# Fitting two helices to a response regulator

How can a binder cover a greasy patch ringed with charge? This site, on a DNA-binding response regulator from Bacillota, sets nonpolar side chains among glutamates, arginines and small polar groups. Burying the patch can pay, but polar groups that lose their water need new partners.

Target sequence: MKIALCDDNEQELLHINQLLEEYFSISEDKIKVSSFASSIELLAQLESGRHFDVFLLDVIMPVLNGIELATEIRSRDQVGKIIFLTTSSEFAVDSYAVGAFNYLIKPLQKDKLFSVLEKACSDIRSDLQQYLVVKAHGNLSKVFLHELIYLEVIGRSLYFHQKGGIVIESTSTISQVEAVLLKDKRFLKTHRSYIVNLDYIKSLSQDGLTMTSDLFIPVSRNAFKEVKQAYINYSFRVED

Starting binder, 72 residues: QDDDDDDDDDDDDDDDFGNGNSKIARILRLFFRLFRRFLQRNKDGDDDESRKELYRFLREMLRAFRRLLSNQ

Folding the sequences together gives this model.
């Protein structure tokens, strides 16, 4: 479990780190905290490919405030848990727009912070355990949904393209696989031959999807509007 | 406590340098975009507060670059 903490006040960074160390002593998760005194510093780490599961962000910061920072995070990561830690209640409504997991007012109450962290970690653990069982080469294989980048249909075979370049060729029926995948908010059928994981989309253009692996998946002009809307709704966590 | 908690930061595969120029280019595009946004917000100009904010922005960019290079 990797946590990014961002606050321009170094005394607050020290204080919050002390609370997090206490949480680590009672948590069942292995937790690693990276502290950032600057929103720009955190964003540069994300742009370099660094990953975090939880973001603890102050709102009132110079140069790039916490809401602006969270908007930038959401353009890259729709899954990460964003928790605001701030002295001001003024931005609670804005926190919904960026899909914040929680909004906590300083000074932080230890039991409330720990409860919110445990809920965030529990949600992350649950997501990591979700999988699909498929037929592959006469055996049954697990495909974990958080590692699945996209499904490709070629002929009568299904190709499960996973993180790290791992591909499983399966003879499982498309209807059973679709029934599982399309119930999950992460997955979208963009073409009769493609189901994609929205967590792995780097960018969307009129011609198609660029995945985080730089793979390009074409989208027809007729489908583009629906795909764009689905990506926006998922990325900004707008309730239907 | 101290036993194995810190080892994971040291073991990550930040060595994915196969596209190092692309990483630097993405970071520079990020900085340029943030800088343009900063300039729009401070388009009034040349007073002492605008100068202080510019220096802070530049300092934060340099600190961000320095941290990225030390993580290599």
């Amino acid at each position: 479990m990797k946590i990014a903490l961002c606050d321009d006040n170094e005394q607050e960074l020290l204080h919050i780190n002390q609370l997090l160390e206490e949480y680590f002593s009672i948590s069942e998760d292995k937790i690693k905290v990276s502290s950032f005194a600057s929103s720009i510093e955190l964003l540069a780490q994300l742009e370099s490919g660094r990953h975090f599961d939880v973001f603890l962000l102050d709102v009132i910061m110079p140069v790039l405030n916490g809401i602006e920072l969270a908007t930038e995070i959401r353009s890259r990561d729709q899954v990460g848990k964003i928790i605001f830690l701030t002295t001001s209640s003024e931005f609670a409504v804005d926190s919904y727009a960026v899909g914040a997991f929680n909004y906590l007012i300083k000074p932080l109450q230890k039991d409330k912070l720990f409860s919110v962290l445990e809920k965030a970690c529990s949600d992350i653990r649950s997501d990591l355990q979700q999988y699909l069982v498929v037929k592959a080469h006469g055996n049954l294989s697990k495909v974990f949904l958080h590692e699945l980048i996209y499904l490709e249909v070629i002929g009568r075979s299904l190709y499960f393209h996973q993180k790290g370049g791992i591909v499983i060729e399966s003879t499982s029926t498309i209807s059973q696989v679709e029934a599982v995948l399309l119930k999950d908010k992460r997955f979208l059928k963009t073409h009769r031959s493609y189901i994609v994981n929205l967590d792995y989309i780097k960018s969307l253009s009129q011609d198609g999807l660029t995945m985080t692996s730089d793979l390009f998946i074409p989208v027809s002009r007729n489908a583009f509007k629906e795909v764009k809307q689905a990506y926006i709704n998922y990325s900004f966590r707008v309730e239907d | 406590q101290d036993d194995d908690d810190d080892d994971d930061d040291d073991d990550d595969d930040d060595d994915d340098f196969g596209n190092g120029n692309s990483k630097i280019a993405r970071i520079l595009r990020l900085f340029f975009r943030l800088f343009r946004r900063f300039l729009q917000r401070n388009k009034d100009g040349d007073d002492d507060e605008s100068r202080k904010e510019l220096y802070r922005f530049l300092r934060e960019m340099l600190r961000a670059f320095r941290r990225l290079l030390s993580n290599q």

All structures and binding outcomes here are computed, and none has been checked by experiment.

The binder has an acidic leading loop and two helices. Helix 1 lies against the target's I40, L43, A44 and E47, with arginines reaching target E68 and E72. Helix 2 runs from target P62 and V63, past I40, to Q45. Each design adds its changes, always in the binder, to the incumbent, the best design so far.

## Along helix 2

What does D10E + E60N, in the loop and helix 2, do?

Result: A large predicted loss, with no reliable placement on the target. E60 hydrogen-bonds to target S38 and rests against I40 and V63, while D10 has no lasting contact. The shorter asparagine may fail to span that surface.

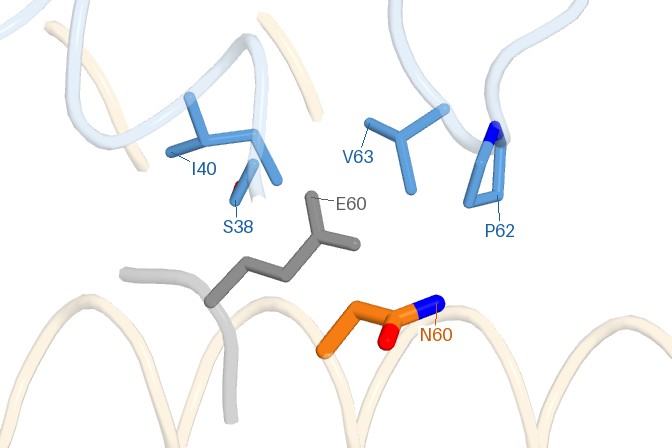
E60N beside target S38, I40, P62 and V63, with the old side chain gray, the new one orange and target residues blue. Throughout, dashed lines are the polar contacts of just the one model drawn; a bond that most other predictions lack is treated as absent in the text.

How does D9A + E60Q, in the same regions, fare?

Result: It outperforms the start in silico and becomes the incumbent. Q60 still covers target S38, I40 and V63, although the hydrogen bond goes, as does binder R63's salt bridge to target E41. Position 9 stays clear of the target. Glutamine keeps glutamate's reach without its charge, which plausibly suits a partly nonpolar surface.

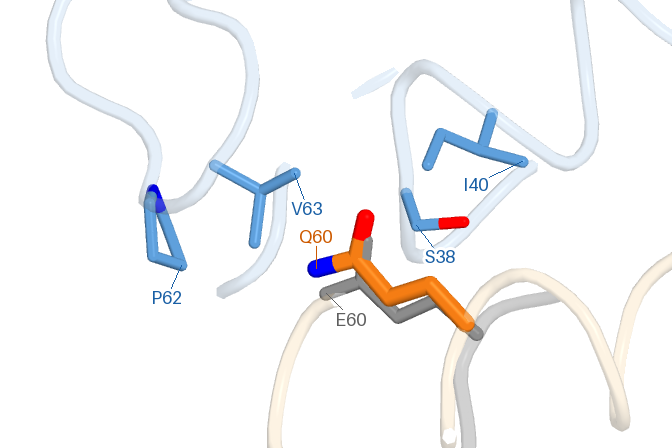
E60Q near target S38, I40, P62 and V63.

What follows from R56D + Q60T, both in helix 2?

Result: The modelled interaction gets much weaker, and no dependable binding arrangement emerges. R56 lay against target P62, with Q60 covering the adjoining patch. Both replacements are shorter and less comfortable in a helix, so either could be responsible.

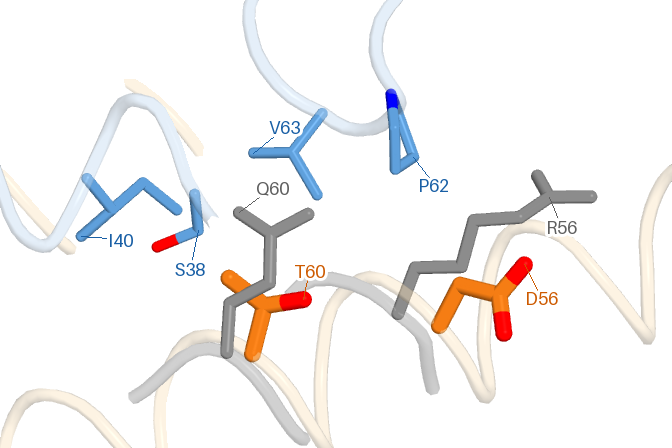
Q60T and R56D with target S38, I40, P62 and V63.

What about D15S in the loop + F65Y + L68V in helix 2?

Result: A predicted gain, and all three changes are kept. L68 touched target A44 and Q45; V68 touches A44 and S48. Binder R63 also regains its salt bridge to target E41. Positions 15 and 65 make no persistent contact, so valine's compact fit is a likely contributor, though it is not tested alone.

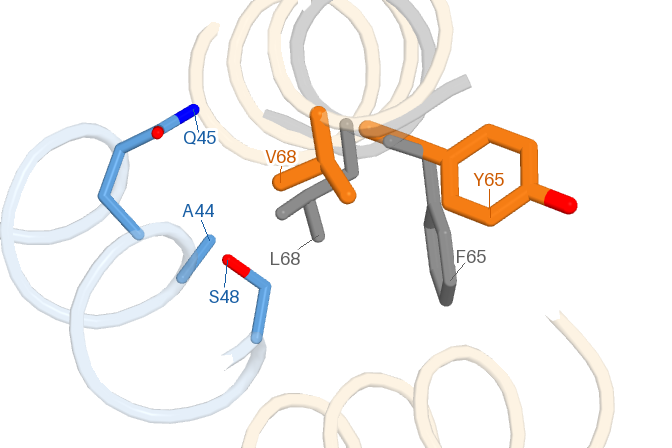
L68V and F65Y with target A44, Q45 and S48.

How does helix 2 take E53Q + Q60L?

Result: This design underperforms in silico. Position 53 has no regular partner before or after. L60 keeps target S38 but loses I40 and V63, and binder R63's salt bridge disappears. Leucine is greasier than glutamine, but its branched shape seems to fit less well.

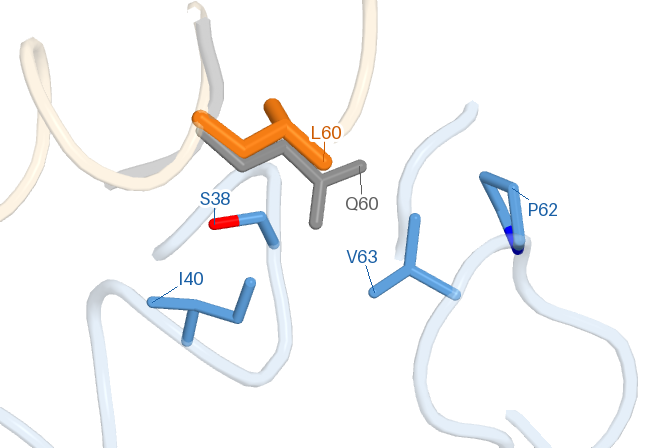
Q60L beside target S38, I40, P62 and V63.

## Helix 1 and its neighbours on helix 2

What happens with R33N + R37I in helix 1?

Result: The modelled interaction weakens. Both arginines formed salt bridges with target E72, and neither replacement engages the target. New packing elsewhere, including binder L34 on target I40, apparently cannot make up for the lost charge pairing.

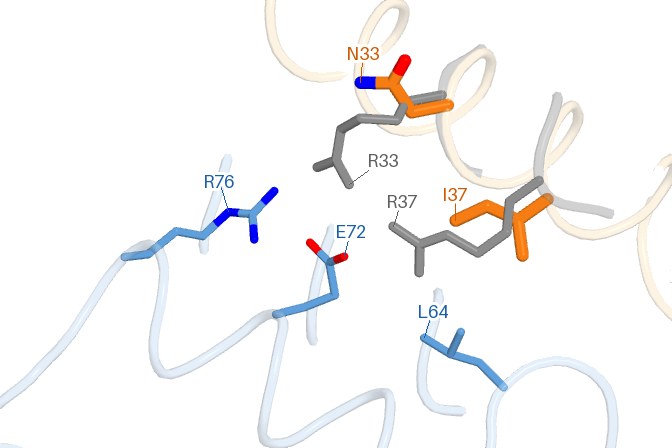
R33N and R37I with target L64, E72 and R76.

How does I27V + F57M, one change per helix, compare?

Result: The modelled interaction gets stronger, making this the incumbent. Where I27 touched target S48, V27 meets A44, E47 and S48. M57 retains target V63 but gives up F57's contact with I40, and binder R63's salt bridge is lost. A smaller residue at 27 may let helix 1 settle closer, although methionine could share the credit.

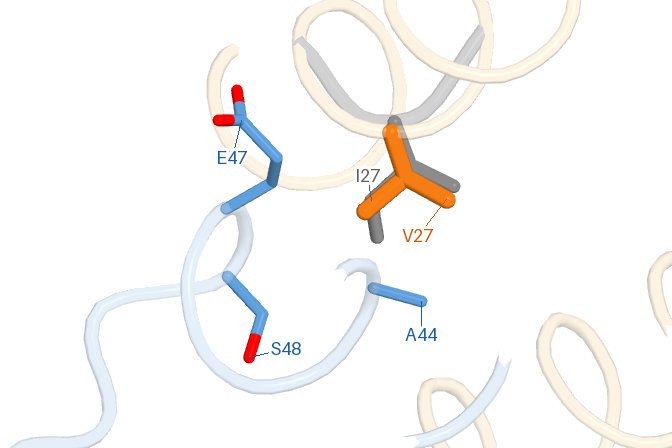
I27V against target A44, E47 and S48.

And V27L + Q60M, again one per helix?

Result: A predicted loss. L27 holds only target A44, losing E47 and S48, while M60 touches the same residues as Q60. This points toward leucine's shape at 27, without ruling out a cost from losing glutamine's polar tip.

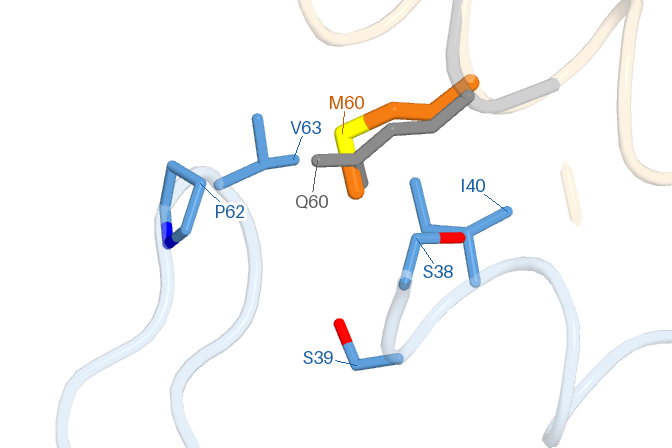
Q60M near target S38, I40, P62 and V63.

What comes of L30F in helix 1 + M61Q in helix 2?

Result: The design underperforms badly in silico and finds no convincing position. L30 fitted against target L43 and E47, and M61 against I40. A rigid ring may crowd the first spot, while an amide may be too polar for the second.

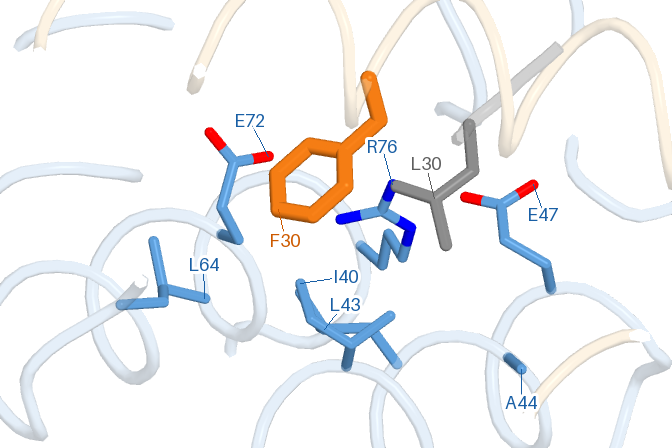
L30F among target I40, L43, A44, E47, L64, E72 and R76.

What is the effect of R26M in helix 1 + A64V in helix 2?

Result: A large predicted loss, and the binder shifts. M26 touches target E47 but cannot make R26's hydrogen bond to its backbone. V64 adds target A44 to alanine's contacts with I40 and E41, while binder V27 loses A44 and E47. The extra bulk may pry the surfaces apart, or the missing bond may free helix 1 to move.

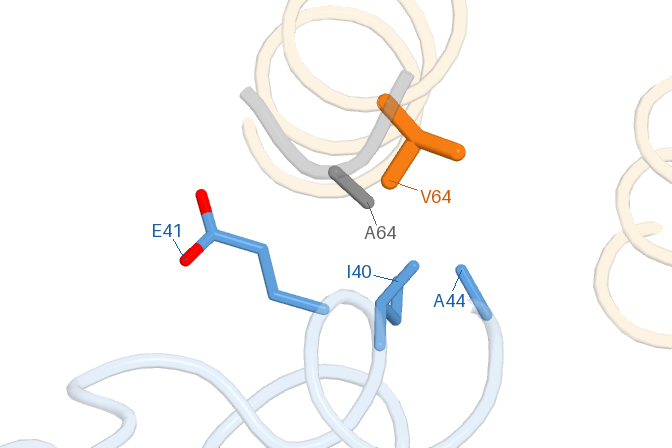
A64V facing target I40, E41 and A44.

## The rim around target S48 and R50

What does G18L + R29N + N71R, spanning the loop and both helices, do?

Result: Predicted binding is essentially unchanged, so the incumbent stays. Positions 18 and 29 remain off the interface. At the end of helix 2, R71 trades asparagine's hydrogen bond to target Q45 for packing against R50, bringing like charges together. Binder R63's salt bridge returns.

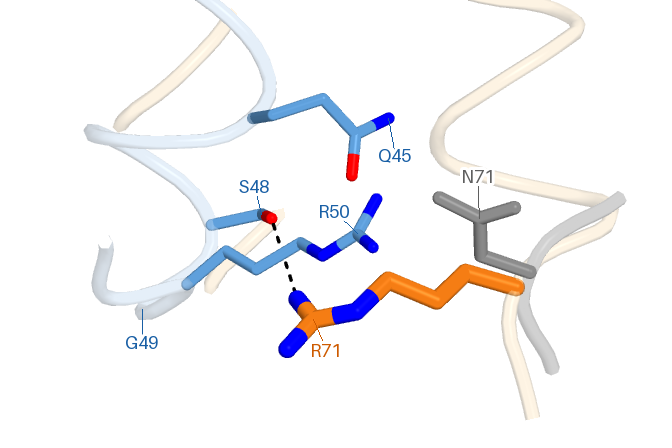
N71R near target Q45, S48, G49 and R50.

How about D3L in the loop + K23Q in helix 1 + N71R?

Result: It ties with the incumbent in silico. Position 3 stays uninvolved. Q23 keeps lysine's packing on target S48 and adds a backbone hydrogen bond there. R71 bonds to target Q45 and the S48 backbone, still beside R50. Exposed hydrogen bonds compete with water, which may explain why they add so little.

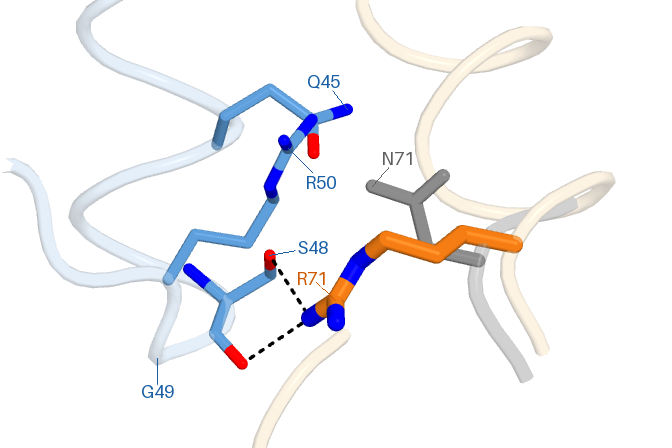
N71R with target Q45, S48, G49 and R50.

What if the loop changes too, in D8A + D13E + N71R?

Result: The modelled interaction holds level. Neither loop position engages the target. R71 keeps the bond to target Q45 and leans on R50, where repulsion may offset the added packing.

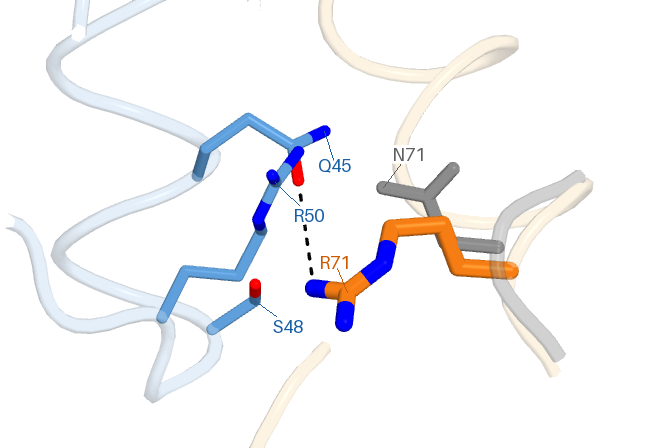
N71R beside target Q45, S48 and R50.

How does K23Q + A25S in helix 1 + D47S in helix 2 fare?

Result: There is no clear predicted gain or loss. Q23 again bonds to the backbone of target S48, while binder positions 25 and 47 have no stable partners. That bond again brings no evident benefit.

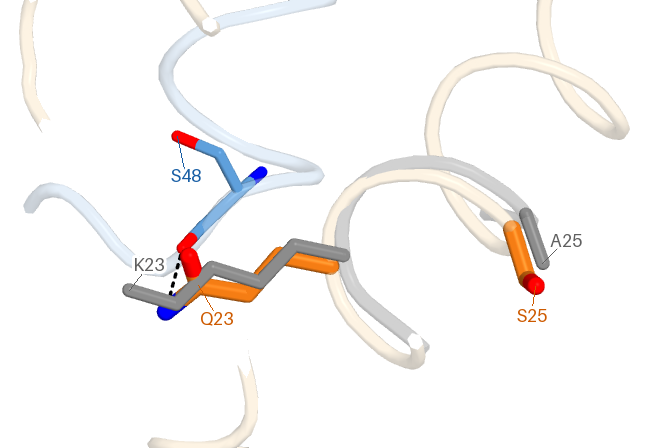
K23Q and A25S with target S48.

## The contact face of helix 1

What does D3L + G18L in the loop + R33M do?

Result: In silico, it performs much like the incumbent. The loop positions stay unengaged. M33 only grazes target E72, giving up a salt bridge but also removing a positive charge near target R76. These effects may cancel, with binder R37 still there to pair with E72.

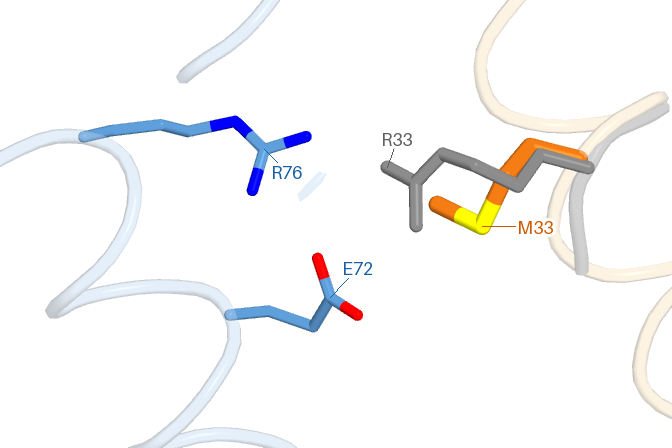
R33M near target E72 and R76.

What happens with V27T + F31H, a helical turn apart?

Result: Predicted binding weakens sharply, leaving no trustworthy arrangement. V27 and F31 both covered target A44, with F31 also on I40. The replacements are roughly similar in shape but more polar, suggesting that this face needs nonpolar cover.

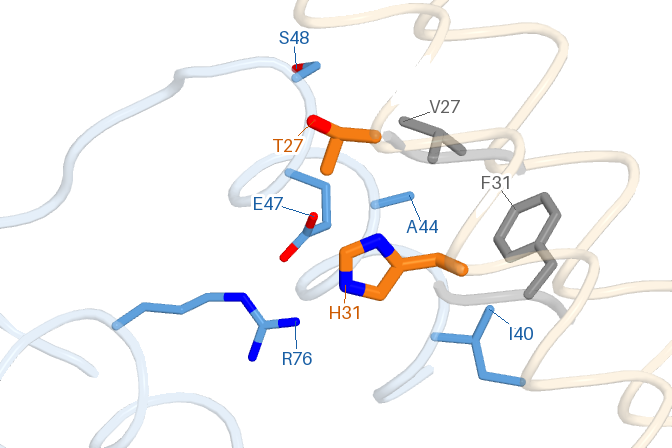
V27T and F31H laid onto the earlier design's pose, with target I40, A44, E47, S48 and R76.

## What this target wants

The best design carries D9A + D15S + I27V + F57M + E60Q + F65Y + L68V. It far outperforms the start in silico, with a confidently modelled interface.

Final sequence: QDDDDDDDADDDDDSDFGNGNSKIARVLRLFFRLFRRFLQRNKDGDDDESRKELYRMLRQMLRAYRRVLSNQ

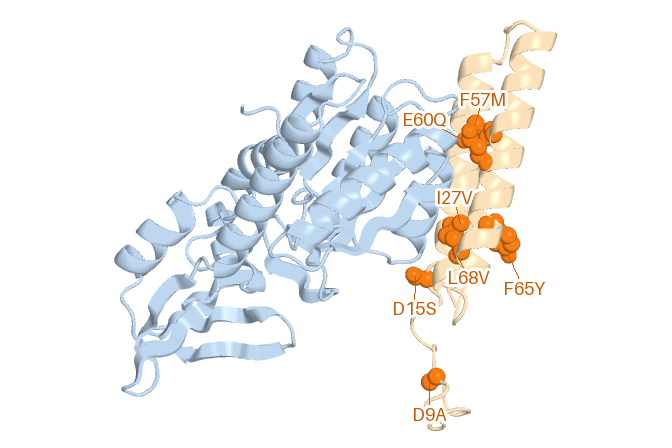
The final complex, with the target pale blue, the binder pale orange and side chains that differ from the start as orange spheres.

Because changes came in groups, single-position preferences are inferences. The predictions favor a closely fitted nonpolar core over target I40, L43 and A44: compact valines at binder positions 27 and 68, leucine at 30, phenylalanine at 31, methionine at 61 and a small alanine at 64. Toward target P62 and V63, they favor the long side chains of binder R56 and M57, with a long, neutral, polar glutamine at 60.

Around that core, the favored design keeps binder R26 on the backbone of target E47, and binder R37, R41 and R67 paired with target E72, E68 and E41 respectively, although R41 and R67 are never varied. Binder positions 23, 33 and 71 look more tolerant, as does the loop.

The predictions argue against shortening position 60 or making it greasy, adding bulk at 27, 30 or 64, making the core polar, and removing both arginines that face target E72.